# Mutating a minibinder against a YaeF/Yiix amidase

The target is a permuted papain-like amidase of the YaeF/Yiix C92 family, from Bacteroidales.

Target sequence: MTAKTLLFAAALCAAAFSSCATHRTPGDGALRTGDLVFVGIPSDYSLGDGSMAGAIGEATGGGDSLNIIHVAILEVAGDSTWIIDATIKRNVDRHPLDTFIRDFTLKDGSLPTFIIKRLKDPAGAEKFVENAKSHLGEPYDAAFLPDNGALYCSELVRDSYVAEDGSHLFAQAPMNFKDADGQMPLYWQQLFDLLGMPVPQGVEGTNPRAMCGESILETVRTGF

Starting binder: SEEERLERRINRIASALFRMIKARPEDEDSEKVAELLEKIKKALKDNDPDELEEVVSELVDIFDHDPDVIVLLAFLKYLFPEYIRARRRR

The predicted pose of the binder on its target:
């Protein structure tokens, strides 16, 4: 579905909260370089603006209790665990896991749901992380356009997880900003008009929720 | 020109941002926010994208649960480097 609005609102909101006690839940396996961290917030969590929350709720459909709003790349280096991701605050940046957890701690001090996933075929994972490092410092893609010299969270992952033959491991699909009735909300039209471009409806892109569900991934654990 | 178009868009976004923030009730962050808004004005006037990014990062921390403010900050941060590049090409 569409993650671009959720990325604007939820990732930034989570980044500002003070850390709370990190609950490290042992999973079925240790973290590895190339694992992906998906960030989920409850579908009824308020982000401060009812119109934004409404637009996000319509885009995610009924029945889901968890909105997947962000994806990040894990790197394990010695005794340290690092995150590489793309956010408005940090652009494409490499930072310690503790910084990432603090950035995504919710306003009430609670943690979002962190879902750690791994390629079922993990060959090449270190290469994919090295590809991600080649993007460090690149600006966050607020326009959600491919090939514009900027990257949003799932775009970074897709552009980094590229096989030796040049094929991408993760799929794209046309982005959708329209509501359940097929109408383009005025909110999006006004917003992109400020940026001086049309709403990128139907432009091929990625989003963390769709990426989280791809069959090439398996769940390693929930939580840290 | 591309430069002039970008400048108009940046000015519209900055105006919308300032109006939206000024409409907020006063709180313990109001003095810091006023300081940061003046820093944005200065960064825009001085064509200083690095200072703009620093100020945006601080405002993101303060307005973390206000998605409309966050989006305007993101757009400003996205467009300003393009404007600076357009200026340099002439």
């Amino acid at each position: 579905m569409t993650a671009k609005t959720l990325l604007f609102a939820a990732a930034l909101c989570a980044a500002a909260f003070s850390s709370c006690a990190t609950h490290r839940t042992p999973g079925d396996g240790a973290l590895r370089t190339g694992d992906l961290v998906f960030v989920g917030i409850p579908s009824d969590y308020s982000l401060g603006d009812g119109s934004m929350a409404g637009a996000i709720g319509e885009a995610t459909g009924g029945g889901d209790s968890l909105n997947i709003i962000h994806v990040a790349i894990l790197e394990v280096a010695g005794d340290s665990t690092w995150i590489i991701d793309a956010t408005i605050k940090r652009n494409v940046d490499r930072h310690p896991l503790d910084t990432f957890i603090r950035d995504f701690t919710l306003k009430d001090g609670s943690l979002p749901t962190f879902i750690i996933k791994r390629l079922k075929d993990p060959a090449g994972a270190e290469k994919f992380v090295e590809n991600a490092k080649s993007h460090l410092g690149e600006p966050y893609d607020a326009a959600f356009l491919p090939d514009n010299g900027a990257l949003y969270c799932s775009e970074l992952v897709r552009d980094s997880y590229v096989a030796e033959d040049g094929s991408h491991l993760f799929a794209q699909a046309p982005m959708n900003f329209k509501d359940a009735d097929g109408q383009m909300p005025l909110y999006w039209q006004q917003l992109f008009d400020l940026l001086g471009m049309p709403v990128p409806q139907g432009v091929e892109g990625t989003n963390p929720r769709a990426m989280c569900g791809e069959s090439i991934l398996e769940t390693v654990r929930t939580g840290f | 020109s591309e430069e002039e178009r970008l400048e108009r868009r940046i000015n519209r976004i900055a105006s919308a941002l300032f109006r939206m923030i000024k409409a907020r009730p006063e709180d313990e962050d109001s003095e810091k926010v006023a300081e940061l808004l003046e820093k944005i004005k200065k960064a825009l006037k001085d064509n200083d994208p690095d200072e703009l990014e620093e100020v945006v990062s601080e405002l993101v921390d303060i307005f973390d649960h206000d998605p409309d403010v966050i989006v305007l900050l993101a757009f400003l941060k996205y467009l300003f480097p393009e404007y600076i590049r357009a200026r340099r090409r002439r």

All structures and effects described here are computational predictions, and none has been confirmed by experiment.

## Helix 4 and the loop leading into it

The first mutant combines H65G and F75V. Binding-wise, it is predicted to be improved, and it becomes the incumbent. In the binder's helix 4, F75 lies against target F8, A142, L191 and L195, whereas the smaller valine sits on L194 and L195. In the preceding loop, H65 rests on target K107, while glycine only grazes K4.

The binder repositions: its L72 meets target L194 and its S57 hydrogen-bonds to the K89 backbone, while its P67 and D68 let go of target M52 and Y187. Less bulk may allow a better fit against the leucines, but neither mutation can be credited alone.

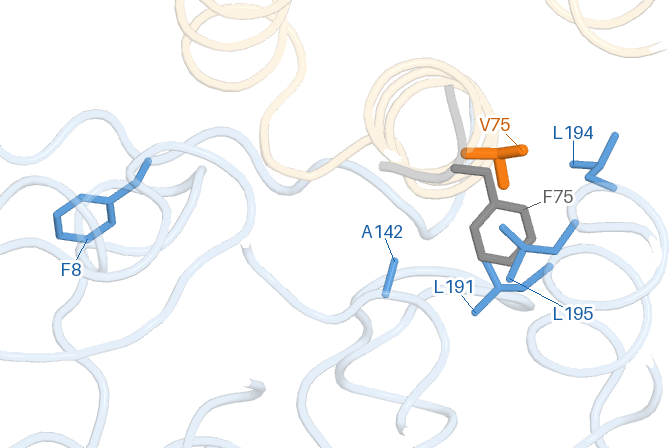
F75V near target F8, A142, L191, L194 and L195, with the old side chain gray, the new one orange and target residues blue. Here and below, any dashes link polar atoms that lie close in one sampled model; the discussion ignores those that don't recur across predictions.

If D64H and L79N are made, the binder is expected to bind worse, so the incumbent stays. Loop residue 64 goes from skimming target D103 and K107 to resting on L106. In helix 4, L79 packs against target L195, which the polar asparagine hardly reaches. The binder shifts, losing its L72 contact with L194 and the hydrogen bonds from its R9 and S57, although its R9 and I13 gain packing on the leucines. Putting an amide beside a greasy patch is a plausible cost, though it is not tested alone.

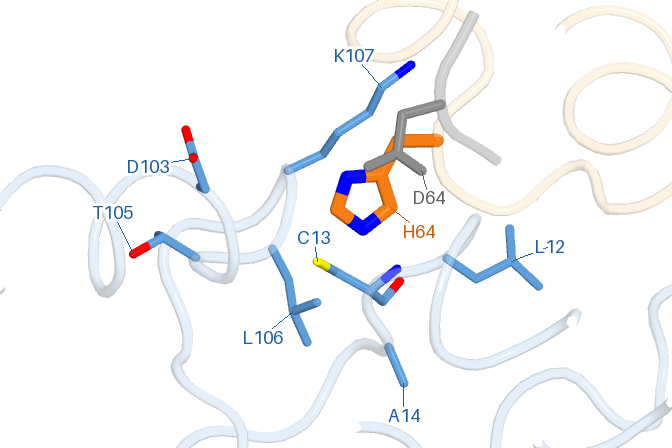
D64H, with target residues including D103, T105, L106 and K107.

If P67A is introduced, predicted binding stays about the same, and the mutation is dropped. Proline, at the start of helix 4, touches target S51; alanine only brushes D49, G50 and S51. The ring's contact appears dispensable.

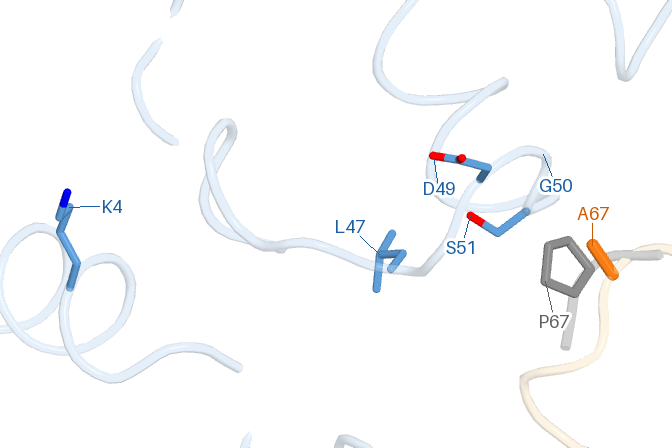
P67A beside target D49, G50 and S51.

In the A74T mutant, the modelled association is about as strong as in the incumbent, which is retained. A74 in helix 4 nestles against target I88. Threonine makes only glancing contact with I88, A142 and L191, and as the binder moves, its Y78 leaves A142. The site seems to accept a small branched side chain without rewarding it.

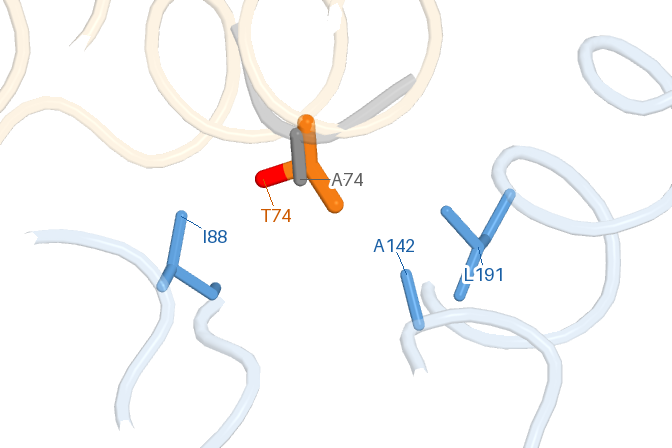
A74T among target I88, A142 and L191.

## The faces opposite target K89, Y187 and N91

After D61Q, the binder is predicted to bind much as before, and D61 stays. This helix 3 aspartate both leans on target K89 and forms a salt bridge with it. Neutral glutamine keeps only the packing, suggesting that the charge pairing adds little.

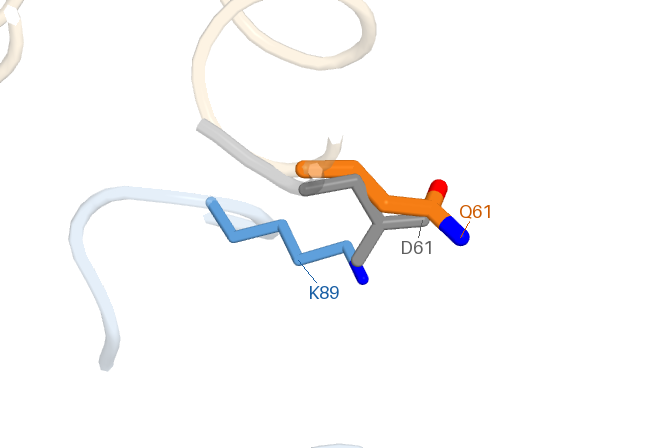
D61Q next to target K89.

Binding-wise, V71Y is predicted to be impaired, and it is set aside. The helix 4 valine fits against target Y187 and L191. Tyrosine keeps L191, reaches M52 and hydrogen-bonds to the A142 backbone. However, the binder moves, and although its I13 gains target L194, its L72 loses that residue and its S57 no longer bonds to K89. The large ring probably makes its contacts at the expense of the surrounding fit.

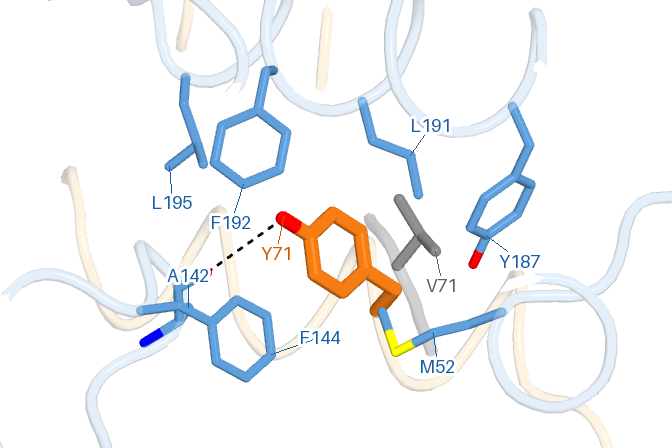
V71Y, with target residues including M52, A142, Y187 and L191.

If K77L is made, the binder is expected to bind far worse, and the lysine stays. From helix 4, K77 hydrogen-bonds to target N91 and the backbone of I88. Leucine's side chain can do neither, so a polar anchor is probably lost. The mutant cannot be placed reliably on the target, leaving its new contacts unknown.

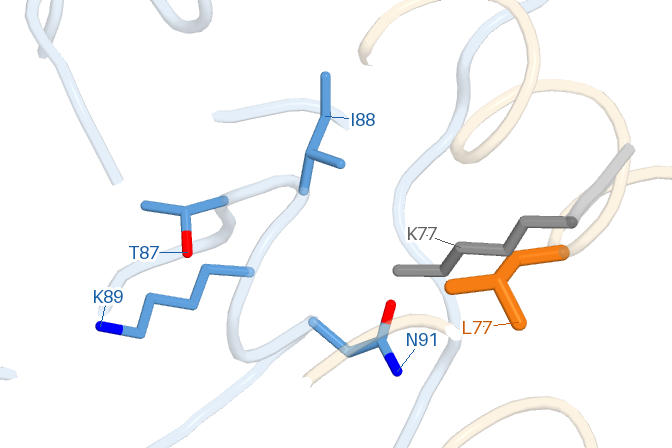
K77L near target T87, I88, K89 and N91.

## The edges of the interface

If P67E is introduced, binding is predicted to improve, making this the new incumbent. Where proline touches target S51, glutamate lies along both G50 and S51. Since alanine makes no difference here, removing proline is unlikely to be the explanation. The longer, polar side chain may cover this small loop better.

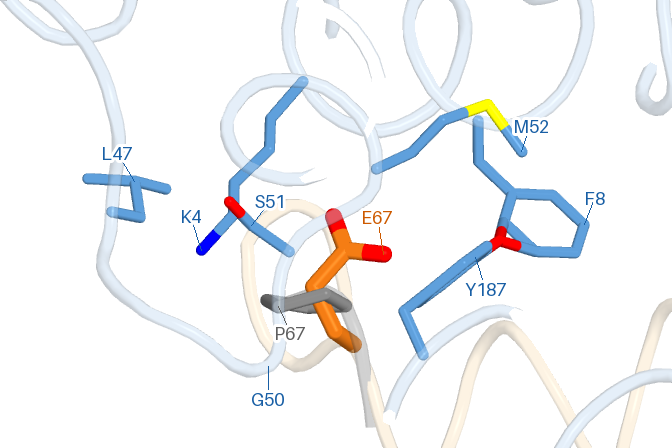
P67E, with target residues including G50, S51 and M52.

In the I13V mutant, computed binding is about as strong as in the incumbent, so I13 remains. Both side chains extend from helix 1 to just graze target L194. Binder R9 picks up packing on L195, with no clear benefit.

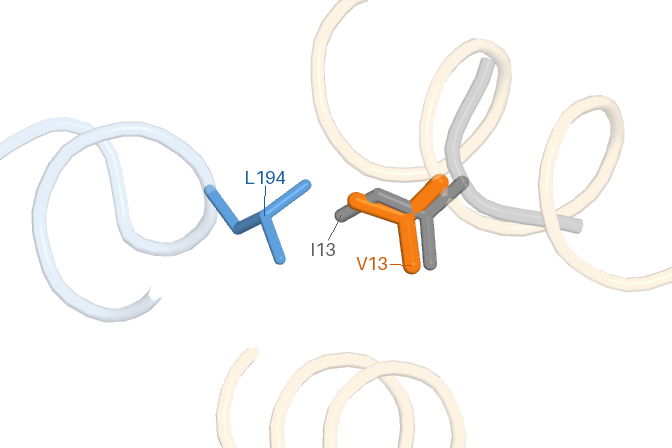
I13V beside target L194.

After E53N, the binder is predicted to bind tighter, and this mutant takes over as incumbent. The helix 3 glutamate hydrogen-bonds to target N91, while the shorter, neutral asparagine scarcely reaches it. Elsewhere, binder R9 and I13 settle onto target L195 and L194. Giving up the hydrogen bond may let helix 1 sit better, but the contacts do not fully explain the gain.

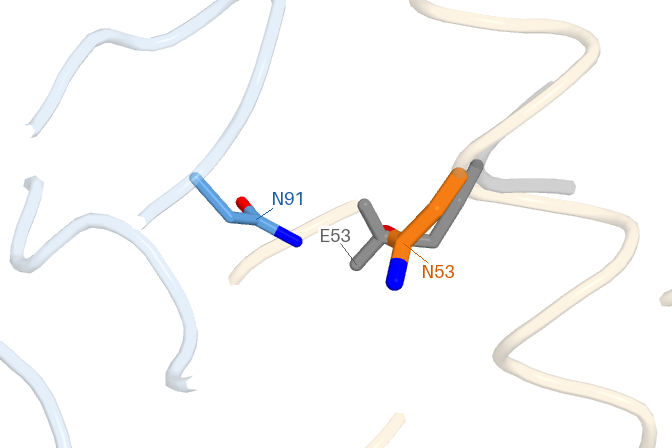
E53N next to target N91.

The next mutant carries R9V, G65W, I70Y and L72Y. Binding-wise, it is predicted to be severely impaired, and it is discarded. In helix 1, R9 hydrogen-bonds to the backbone of target D193 and L194 and lies over L195 and G196; valine merely brushes L194. In the loop, tryptophan swaps a faint contact with target K107 for one with T5. In helix 4, Y70 gains target I88, and Y72 keeps L194.

The binder shifts, its R5 bonding to the L194 backbone while its I13 and D61 lose their packing. Arginine suits the exposed carbonyls at the end of a target helix, so its loss may matter, but so may the added aromatic bulk.

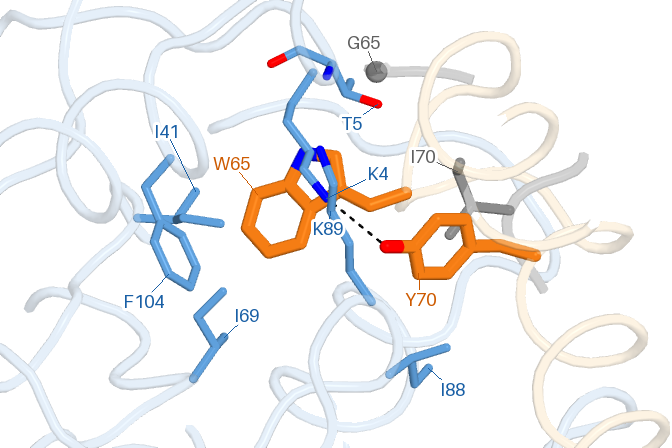
G65W and I70Y, with the old binder overlaid on the new pose, near target residues including T5, I88 and K89.

If N53Y and R85P are made, predicted binding is far worse, and neither is kept. N53 and the helix 4 residue R85 lightly touch target N91 and N148, respectively, and their replacements make no lasting contact. The binder moves: its E67 bonds to the target M52 backbone and its I70 meets I88 and K89, but its R9 loses its backbone hydrogen bonds and L195. Proline may distort helix 4, though the tyrosine could also contribute.

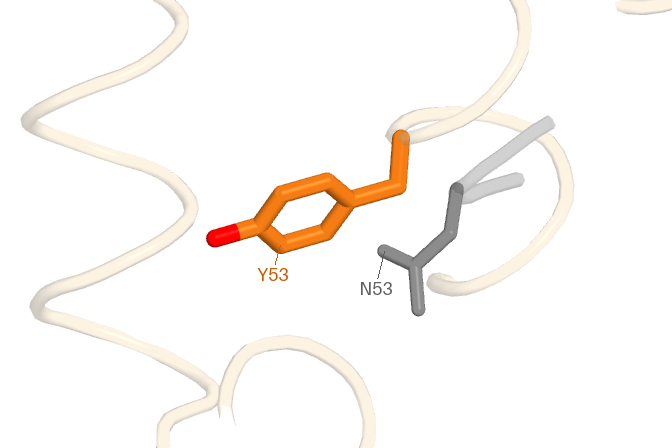
N53Y, with the old binder overlaid on the new pose and no target residue close enough to draw.

## Along helix 4 and its neighbours

If A74G is introduced, binding is expected to weaken, so alanine stays. Its methyl group rests on target I88, whereas glycine only skirts I88 and A142. Threonine also loosens this contact without a penalty, so glycine's tendency to destabilize helices may be part of the cost.

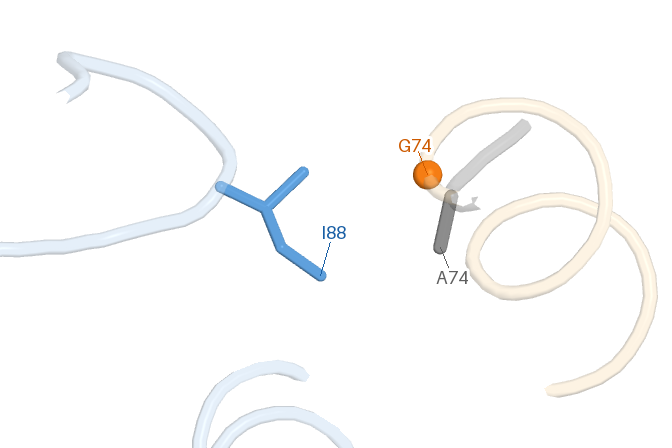
A74G beside target I88.

In the mutant with D64H, D68E, P81V and E82M, the modelled association is stronger than in the incumbent, and all four are carried forward. Residue 64 trades a faint contact with target K107 for one with T105. Within helix 4, residue 68 has no steady partner either way, and residue 82 stays marginally in touch with target N148. V81, unlike the proline, packs against target P139.

Binder R85 now lies on target G149 and hydrogen-bonds to the backbone of N148 and G149. Removing a proline may let the helix present this arginine better, though no mutation is isolated. D64H also appears in the weaker L79N mutant, which adds to the suspicion that L79N is responsible there.

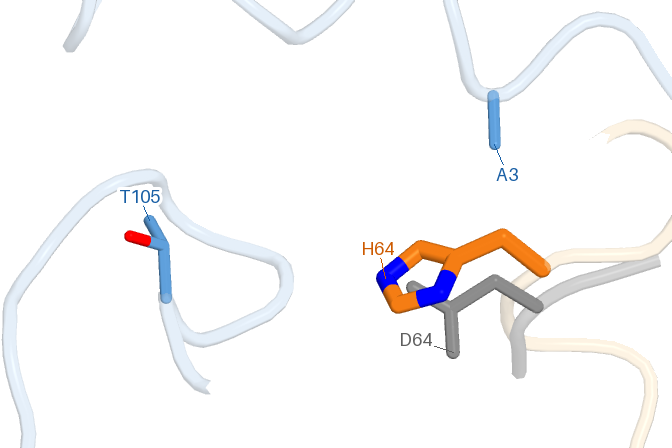
D64H near target A3 and T105.

After D29V, D61W, F63M and K77Y, the binder is predicted to bind more loosely, and the incumbent stands. Positions 29 and 63, in helices 2 and 3, have no steady target contact before or after. W61 abandons the salt bridge with target K89 and rests on R90. Y77 replaces the lysine's hydrogen bonds with one to the target G137 backbone, and packs against N91 and P139.

Binder I70 and Y78 gain target I88 and A150, but binder R9, E67 and V71 lose their links to L194, G50 and Y187. The result fits a preference for lysine at 77, although the other mutations may share the cost.

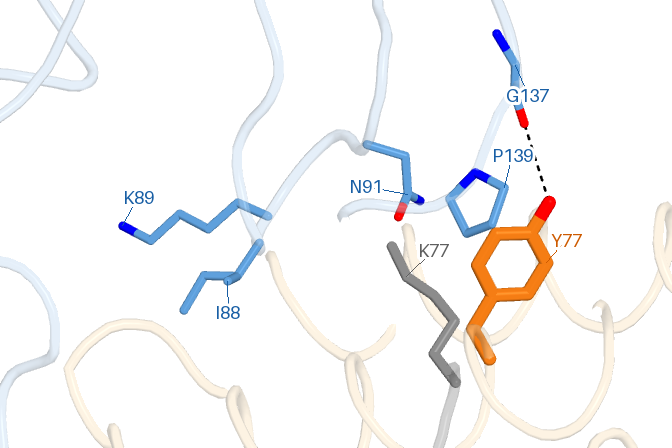
K77Y among target I88, K89, N91, G137 and P139.

## What this target wants

The best design overall carries E53N, D64H, H65G, P67E, D68E, F75V, P81V and E82M. It is predicted to bind far better than the starting binder, with a confidently modelled interface.

Final binder: SEEERLERRINRIASALFRMIKARPEDEDSEKVAELLEKIKKALKDNDPDELNEVVSELVDIFHGDEEVIVLLAVLKYLFVMYIRARRRR

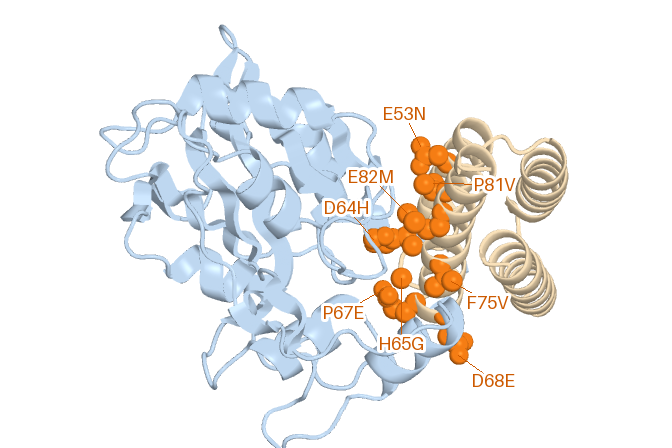
The final complex, with the target pale blue, the binder pale orange and side chains that differ from the start as orange spheres.

The predictions favor an interface carried by binder helix 4. Aliphatic side chains at 71, 72, 75 and 79 cover target Y187, L194 and L195. A small residue at 74 meets target I88, Y78 lies over D141 to A143 and bonds to N148, and V81 rests on P139.

Around this core, the predictions favor long, basic side chains that reach the target's backbone: K77 for I88 (and also N91), R9 for D193 and L194, and R85 for N148 and G149. K77 has the clearest support, as the other two are only replaced in combinations. Glutamate is preferred at 67 and asparagine at 53, while the charge at 61 appears optional.

The predictions argue against leucine at 77, tyrosine at 71 and glycine at 74. More tentatively, they discourage a polar residue at 79, proline late in helix 4 and several new aromatics at once.